# Substitutions in a nanobody against a Bacillaceae Cache domain

A lone phenylalanine, set on a helix, stands out in a binding site otherwise made of aliphatic and polar side chains. It belongs to the target, a Cache domain-containing protein from Bacillaceae, of which the sequence here may be a single domain. The binder is a nanobody (VHH) of 121 residues.

Target sequence: MDREHHQQLLNDFLQSNPEIEAVWSNHLDGTFVYSNPPAGLINAKARPWFIEASKGRTYVSDPYTSALTKRPCITISSPIYDHDRIVGVISVDLSMEMNE

Starting nanobody: QVQLVESGGGLVQAGGSLRLSCAASGFTGDPIVIWWYRQAPGKEREWVAAINAGDGTTWYADSVKGRFTISRDNAKNTVYLQMNSLKPEDTAVYYCNVLQWIGPTGLSRYWGQGTQVTVSA

A model of the two together, with the target as the first chain:
Amino acid sequence: MDREHHQQLLNDFLQSNPEIEAVWSNHLDGTFVYSNPPAGLINAKARPWFIEASKGRTYVSDPYTSALTKRPCITISSPIYDHDRIVGVISVDLSMEMNE
Amino acid sequence: QVQLVESGGGLVQAGGSLRLSCAASGFTGDPIVIWWYRQAPGKEREWVAAINAGDGTTWYADSVKGRFTISRDNAKNTVYLQMNSLKPEDTAVYYCNVLQWIGPTGLSRYWGQGTQVTVSA
Repeated sequence: MDREHHQQLLNDFLQSNPEIEAVWSNHLDGTFVYSNPPAGLINAKARPWFIEASKGRTYVSDPYTSALTKRPCITISSPIYDHDRIVGVISVDLSMEMNE
Repeated sequence: QVQLVESGGGLVQAGGSLRLSCAASGFTGDPIVIWWYRQAPGKEREWVAAINAGDGTTWYADSVKGRFTISRDNAKNTVYLQMNSLKPEDTAVYYCNVLQWIGPTGLSRYWGQGTQVTVSA
């Protein structure tokens, strides 16, 4: 779970997917590896998206209004695997509106 | 290669019903969210209904809430949109869309070619 490696992968992922408004990753202790835009939260350990993803499930939020864009979006979080072990969590905020 | 094929569109009078199907094939992993979108002539594509592929939770745009129902048959990899109490403003091409993880850090959306729904006054 290397910050520079995540920065490269997650920024490339964000640039390649215009519907993605935010992308971030966490260590299993809830601390952030990388976030774009930068996270205001210090630790995600109590957040539902982190808890569910750290158990090996894909988490999908209800639709909500993005504080960043003011458009409807959902949060999706998934475990990061090293072989068969969960080593972290990856998350995105995905816009529900179509881009032009 | 993932392919999505919509069917069930047609011409119907206002107040009528149609059931759309979206048959999916070629998935290499499990879908995350499946949507129905629609696009009327001269308008932008808008989301209509969504279903969480994992737990079956559903969401609807306000314009169709109470009239449309999204459902999924996991065994057939097929998603349905039951459209009741149809109105002329529901006239559009209807598209299904699937969101899927591609590997540990890749997310991809797949679109069908659409099915035309025409609601006459």

Every complex here is a model, and every binding outcome is a prediction drawn from such models, not a measurement. Residues are numbered sequentially along each chain, not by an antibody scheme.

At the start, the nanobody's CDR3 lies over that phenylalanine, F13, and the neighboring target strands. CDR1 and CDR2 cover the target's T58 to P63 stretch and nearby strand residues, while the framework meets target M96 and M98. Each round makes one substitution in the current lead, initially the starting nanobody, and compares the two.

## Round 1: T57A

T57A is predicted to be harmless. This CDR2 threonine only grazes target D62, and alanine makes no lasting contact, so the hydroxyl appears dispensable. With nothing gained, the starting design remains the current lead.

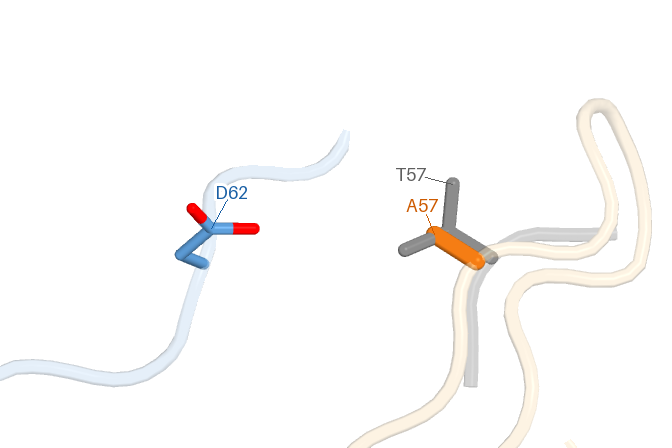
Binder T57A beside target D62, with the old side chain in gray, the new one in orange and target residues in blue. Only one of the repeated predictions is pictured each time, with dashes for its possible hydrogen bonds; some don't hold up in repeat predictions, and the text doesn't count them.

## Round 2: W59G

W59G underperforms by a wide margin in silico and is discarded. The CDR2 tryptophan lies against target D62 and P63 and hydrogen-bonds to D62. With glycine, the nanobody cannot be placed with confidence. Removing the side chain takes away both a broad ring and a hydrogen-bond donor, which suggests that it helps anchor the complex.

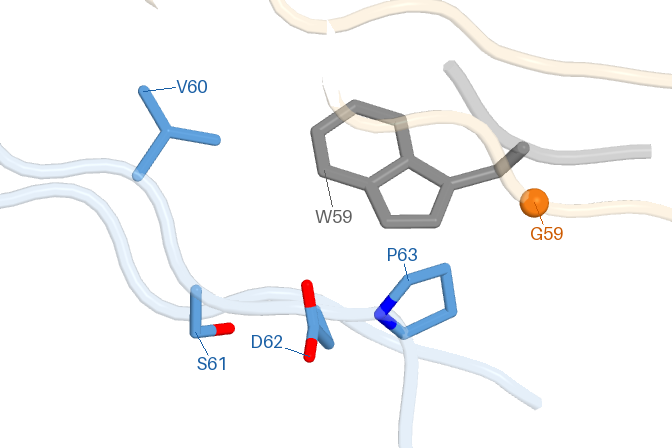
Binder W59G with target V60, S61, D62 and P63.

## Round 3: W59K

W59K is predicted to be harmful, though less so than glycine. Lysine forms a salt bridge with target D62 but lacks the ring's packing against D62 and P63. Elsewhere, binder Y37 stops packing on target M98, and binder T105 leaves target I90. Complementary charge seems to replace only part of what tryptophan supplies, so W59 stays.

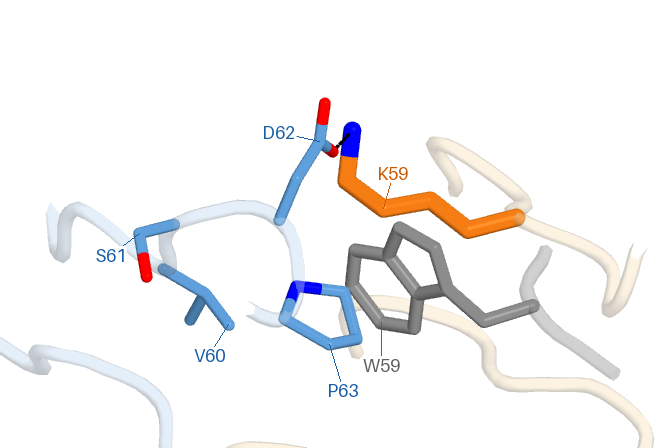
Binder W59K with target V60, S61, D62 and P63.

## Round 4: N52W

In silico, N52W underperforms the current lead badly. The small CDR2 asparagine rests on target V60, whereas the tryptophan variant has no reliable binding position. Although valine is a reasonable partner for a hydrophobic ring, there is probably too little room for one here. Asparagine is retained.

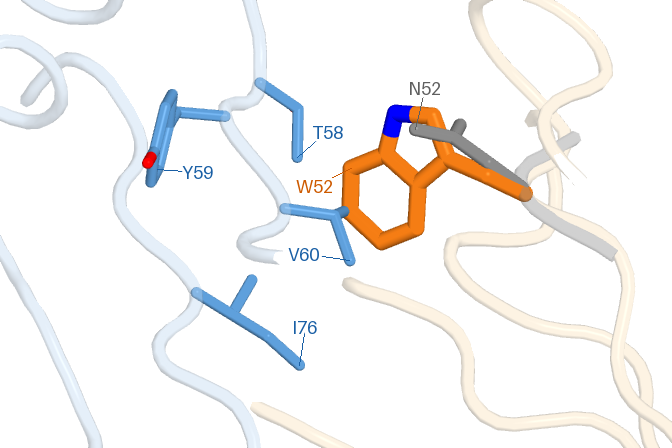
Binder N52W, laid onto the earlier design's pose, with target T58, Y59, V60 and I76.

## Round 5: T105V

T105V is predicted to be harmless, and the current lead is unchanged. Threonine and valine have nearly the same shape, and both sit against target I90 from this CDR3 position. Trading the hydroxyl for a methyl group seems to make little difference to that contact.

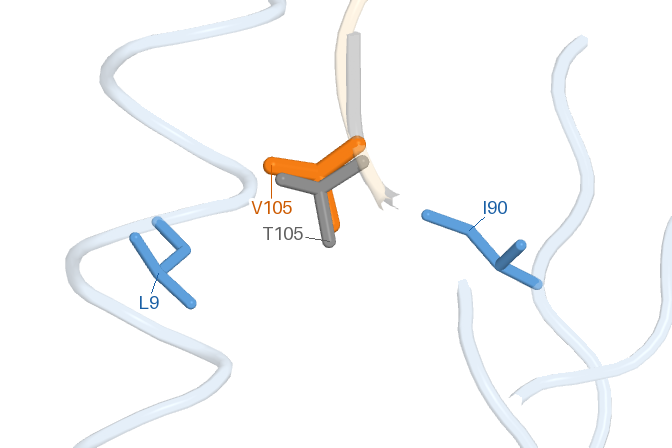
Binder T105V with target L9 and I90.

## Round 6: I32P

I32P underperforms in silico and is dropped. The CDR1 isoleucine packs against target T58 and I76, but proline keeps neither contact and the nanobody shifts. Binder W59 loses its hydrogen bond and packing with target D62 and picks up target M96, while binder T105 leaves target I90. Proline restricts the backbone and has no projecting branch, either of which could unseat this loop.

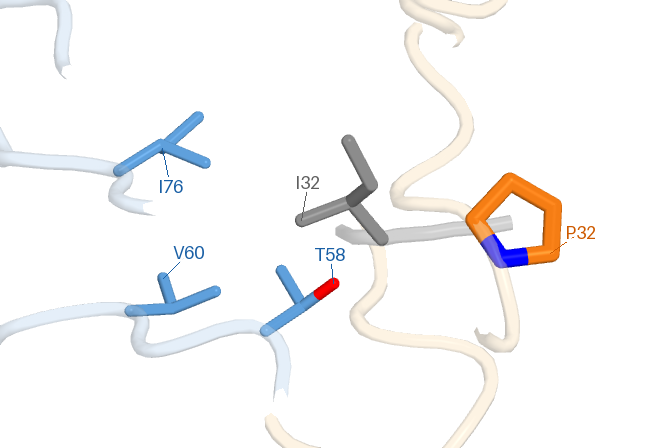
Binder I32P with target T58, V60 and I76.

## Round 7: V33D

V33D is predicted to be severely harmful. Valine in CDR1 meets target V60, one nonpolar side chain against another, and the aspartate variant yields no trustworthy complex. A likely cause is the cost of stripping water from a carboxylate beside target V60 and I74, which cannot compensate its charge. The current lead keeps V33.

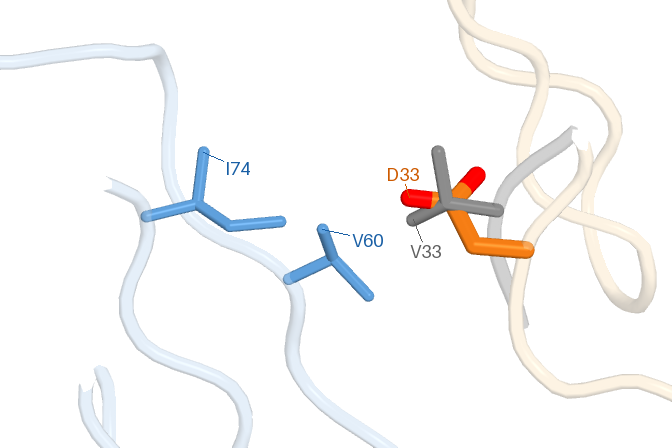
Binder V33D with target V60 and I74.

## Round 8: W35F

W35F performs on a par with the current lead in silico and is not adopted. The CDR1 tryptophan spans target I74, L94 and M96, while the smaller phenylalanine holds only M96. An aromatic ring against the methionine may be enough, with the wider reach of tryptophan adding little.

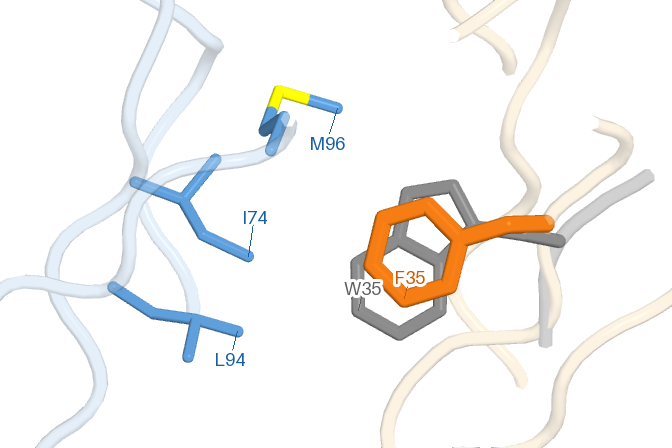
Binder W35F with target I74, L94 and M96.

## Round 9: V33I

V33I is predicted to be harmless. Isoleucine preserves the contact with target V60 and extends to target I74. Taken with the aspartate result, this suggests that the position needs nonpolar character but tolerates a little extra volume. The added contact brings no clear advantage, so valine stays.

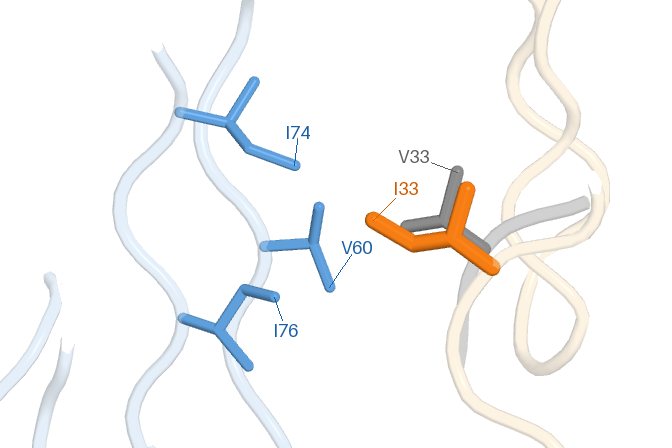
Binder V33I with target V60, I74 and I76.

## Round 10: L99Y

The L99Y variant underperforms in silico. Leucine in CDR3 lies against target L94. Tyrosine keeps that contact and also packs against and hydrogen-bonds to target E19, but binder W35 loses its hold on L94. The larger ring may crowd its neighbors, and an exposed hydrogen bond may repay little of that cost. Leucine is kept.

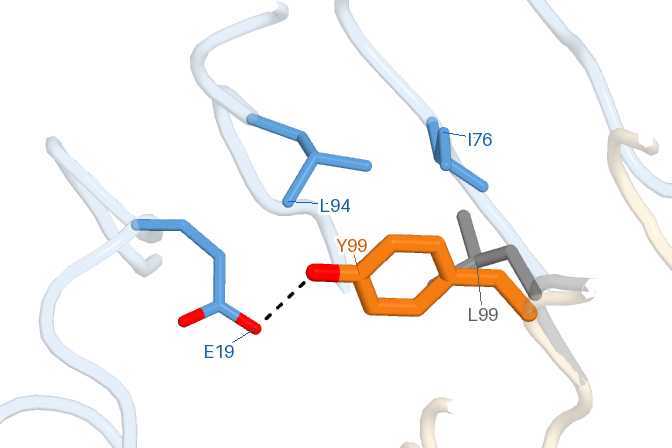
Binder L99Y with target E19, I76 and L94.

## Round 11: T58P

T58P is predicted to be harmless and leaves the current lead in place. Neither threonine nor proline at this CDR2 position of the binder touches the target consistently. The backbone apparently accepts proline here, even directly beside binder W59.

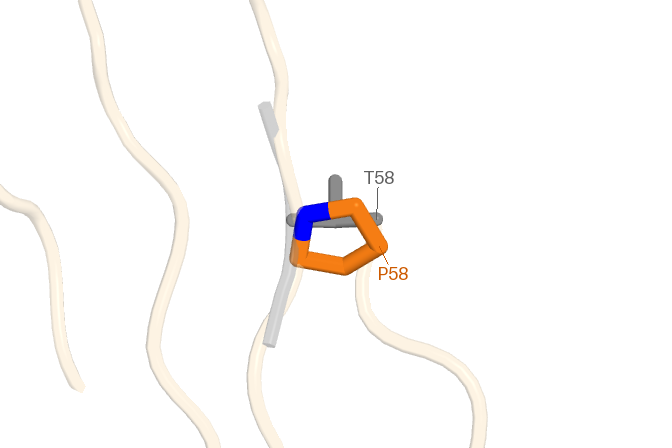
Binder T58P, with no target residue close enough to be drawn.

## Round 12: P104A

P104A neither outperforms nor underperforms in silico, and it is not carried forward. Proline and alanine alike only brush target I90. In this design, CDR3 does not seem to depend on the rigidity of the proline ring.

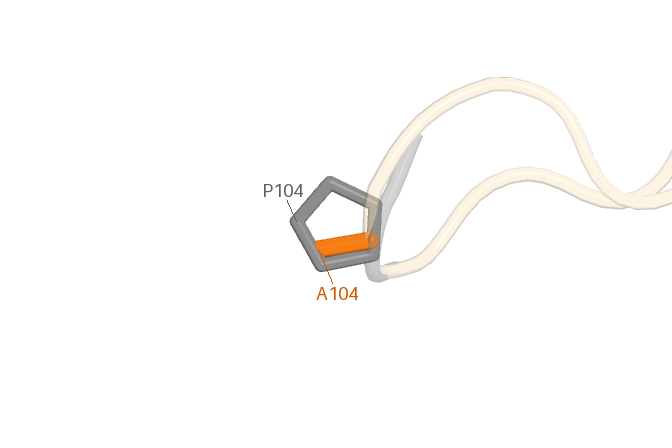
Binder P104A, with no target residue near enough to be shown.

## Round 13: T105I

T105I is also predicted to be harmless. Where threonine packs only on target I90, isoleucine additionally reaches target H6, L9, L10 and I80. This mostly nonpolar patch should suit isoleucine, and the contacts do not explain why no benefit follows. As with valine, the current lead keeps threonine.

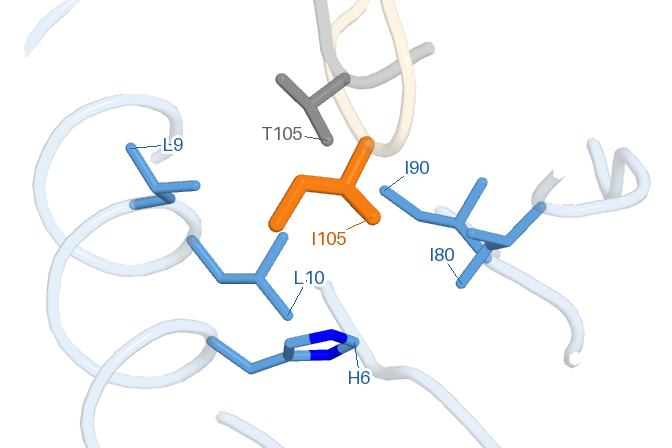
Binder T105I with target H6, L9, L10, I80 and I90.

## Round 14: I32V

I32V outperforms in silico and becomes the current lead. Valine is shorter by a methylene group yet still packs against target T58 and I76, which proline failed to do.

The contacts that change lie elsewhere. Binder W101, already on target I76 and S78, gains target F13 and V92. Binder T105 moves from target I90 to L9, and binder W35 releases target L94. A slightly smaller branched side chain in CDR1 may let CDR3 settle more closely between the target's helix and strands.

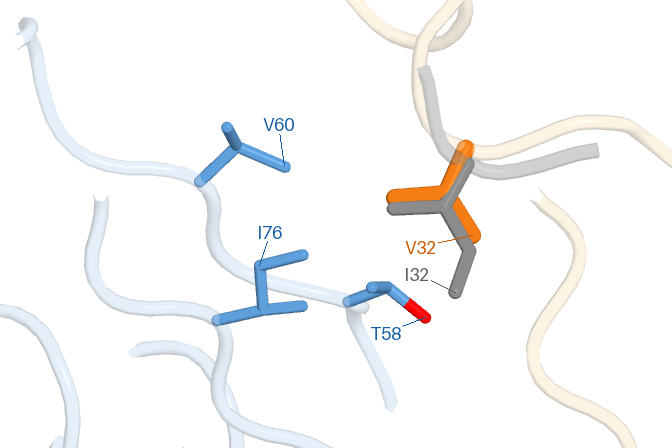
Binder I32V with target T58, V60 and I76.

## Round 15: G106V

Added to the I32V lead, G106V is predicted to be harmful. The CDR3 glycine has no stable contact, and valine merely skims target F13. Meanwhile, binder W101 loses target F13, I76 and V92, a loss evidently not offset by binder W35 regaining target L94 and binder W59 reaching target V60. Glycine probably permits a loop shape that seats W101, and it is retained.

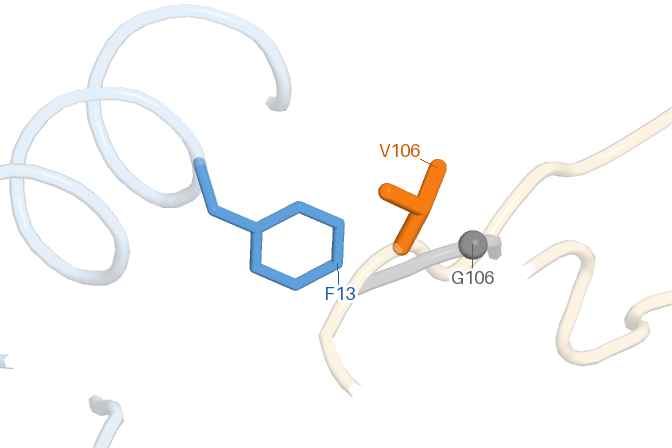
Binder G106V beside target F13.

## Round 16: W59L

W59L heavily underperforms the current lead in silico and is rejected. Leucine still touches target P63 but neither packs on nor hydrogen-bonds to D62. Binder Y37 also loses its hydrogen bond to the backbone of target M96, and binder W101 leaves target F13 and V92. Binder W35, R45 and L107 gain contacts with target L94, M98 and V92, respectively.

Glycine, lysine and leucine together suggest that this position needs both a broad surface and a polar partner for D62. Lysine, which keeps the polar interaction, is the least harmful of them.

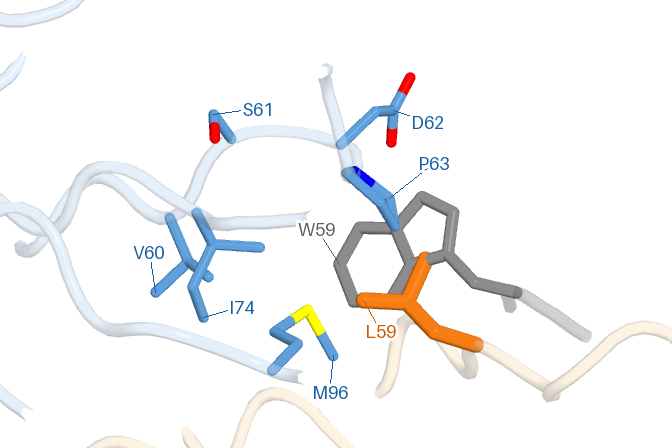
Binder W59L with target V60, S61, D62, P63, I74 and M96.

## Round 17: G103A

G103A is predicted to be helpful and joins I32V in the current lead. Glycine at this CDR3 position makes no persistent contact, while alanine's methyl group lightly touches target S78, P79 and I90. Binder P104 now packs on target L9, and binder W59 adds target V60. Because the direct contacts are so light, the benefit may come partly from steadying the loop in a favorable shape.

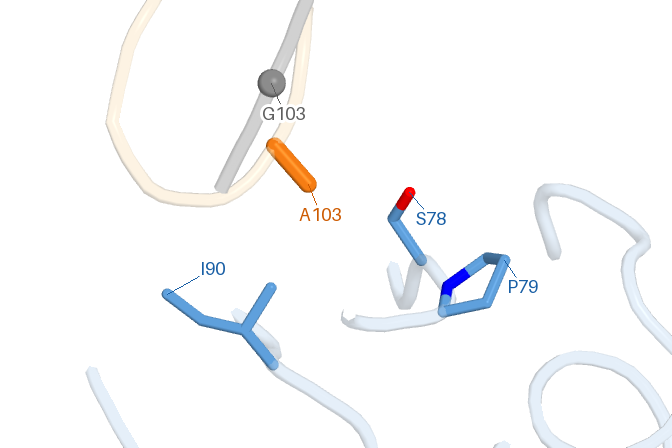
Binder G103A with target S78, P79 and I90.

## Round 18: R109P

R109P underperforms drastically in silico, so arginine stays. This CDR3 residue forms a salt bridge with target E19 and packs against target M98. With proline, no dependable binding position emerges. The substitution removes the charge and the long side chain while also constraining the backbone, and this round cannot separate those effects.

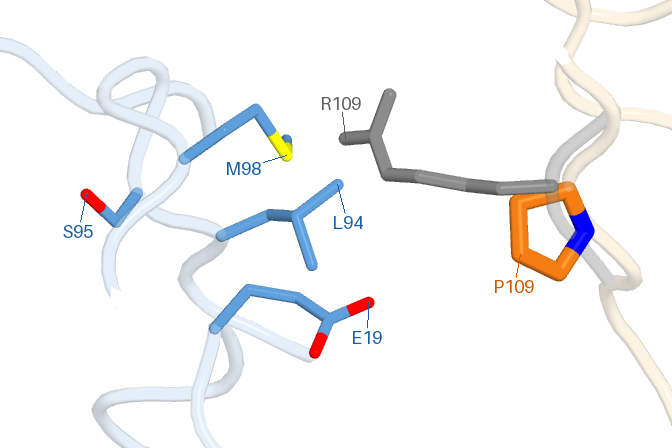
Binder R109P, laid onto the earlier design's pose, with target E19, L94, S95 and M98.

## The resulting design

The best design overall is I32V+G103A. It far outperforms the starting nanobody in silico, and its modeled interface is of moderate confidence.

Final nanobody: QVQLVESGGGLVQAGGSLRLSCAASGFTGDPVVIWWYRQAPGKEREWVAAINAGDGTTWYADSVKGRFTISRDNAKNTVYLQMNSLKPEDTAVYYCNVLQWIAPTGLSRYWGQGTQVTVSA

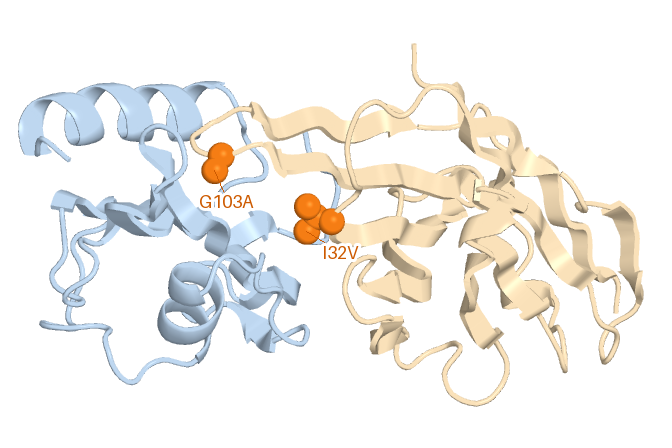
The whole final complex, with the target in pale blue, the binder in pale orange and the side chains that differ from the start as orange spheres.

## What this target wants from a binder

The predictions favor broad nonpolar coverage with well-placed polar contacts. Tryptophan is preferred at binder position 59, where it covers target V60, D62 and P63 and hydrogen-bonds to D62. Arginine at binder position 109 pairs with target E19 and lies against M98.

Binder W101 spans target F13 and the strand surface around I76, I90 and V92. It is never substituted, but both helpful changes come with new CDR3 packing against the target's helix. Also untested are binder L107 on target F13, N17 and I20, and the framework residues Y37, W47 and W111 around target M96 and M98.

Around these, the models prefer compact side chains: valine at binder position 32, valine or isoleucine at 33, asparagine at 52, leucine at 99, alanine at 103 and glycine at 106. Either tryptophan or phenylalanine serves at 35. Binder positions 57, 58, 104 and 105 tolerate the changes tried, without benefit.

The predictions argue against negative charge at binder position 33, added bulk at 52, 99 or 106, proline at 32 or 109, and giving up the tryptophan at 59. Extra contacts alone do not ensure a better predicted design. The gains here come from small changes that preserve the anchors and appear to improve how CDR3 sits.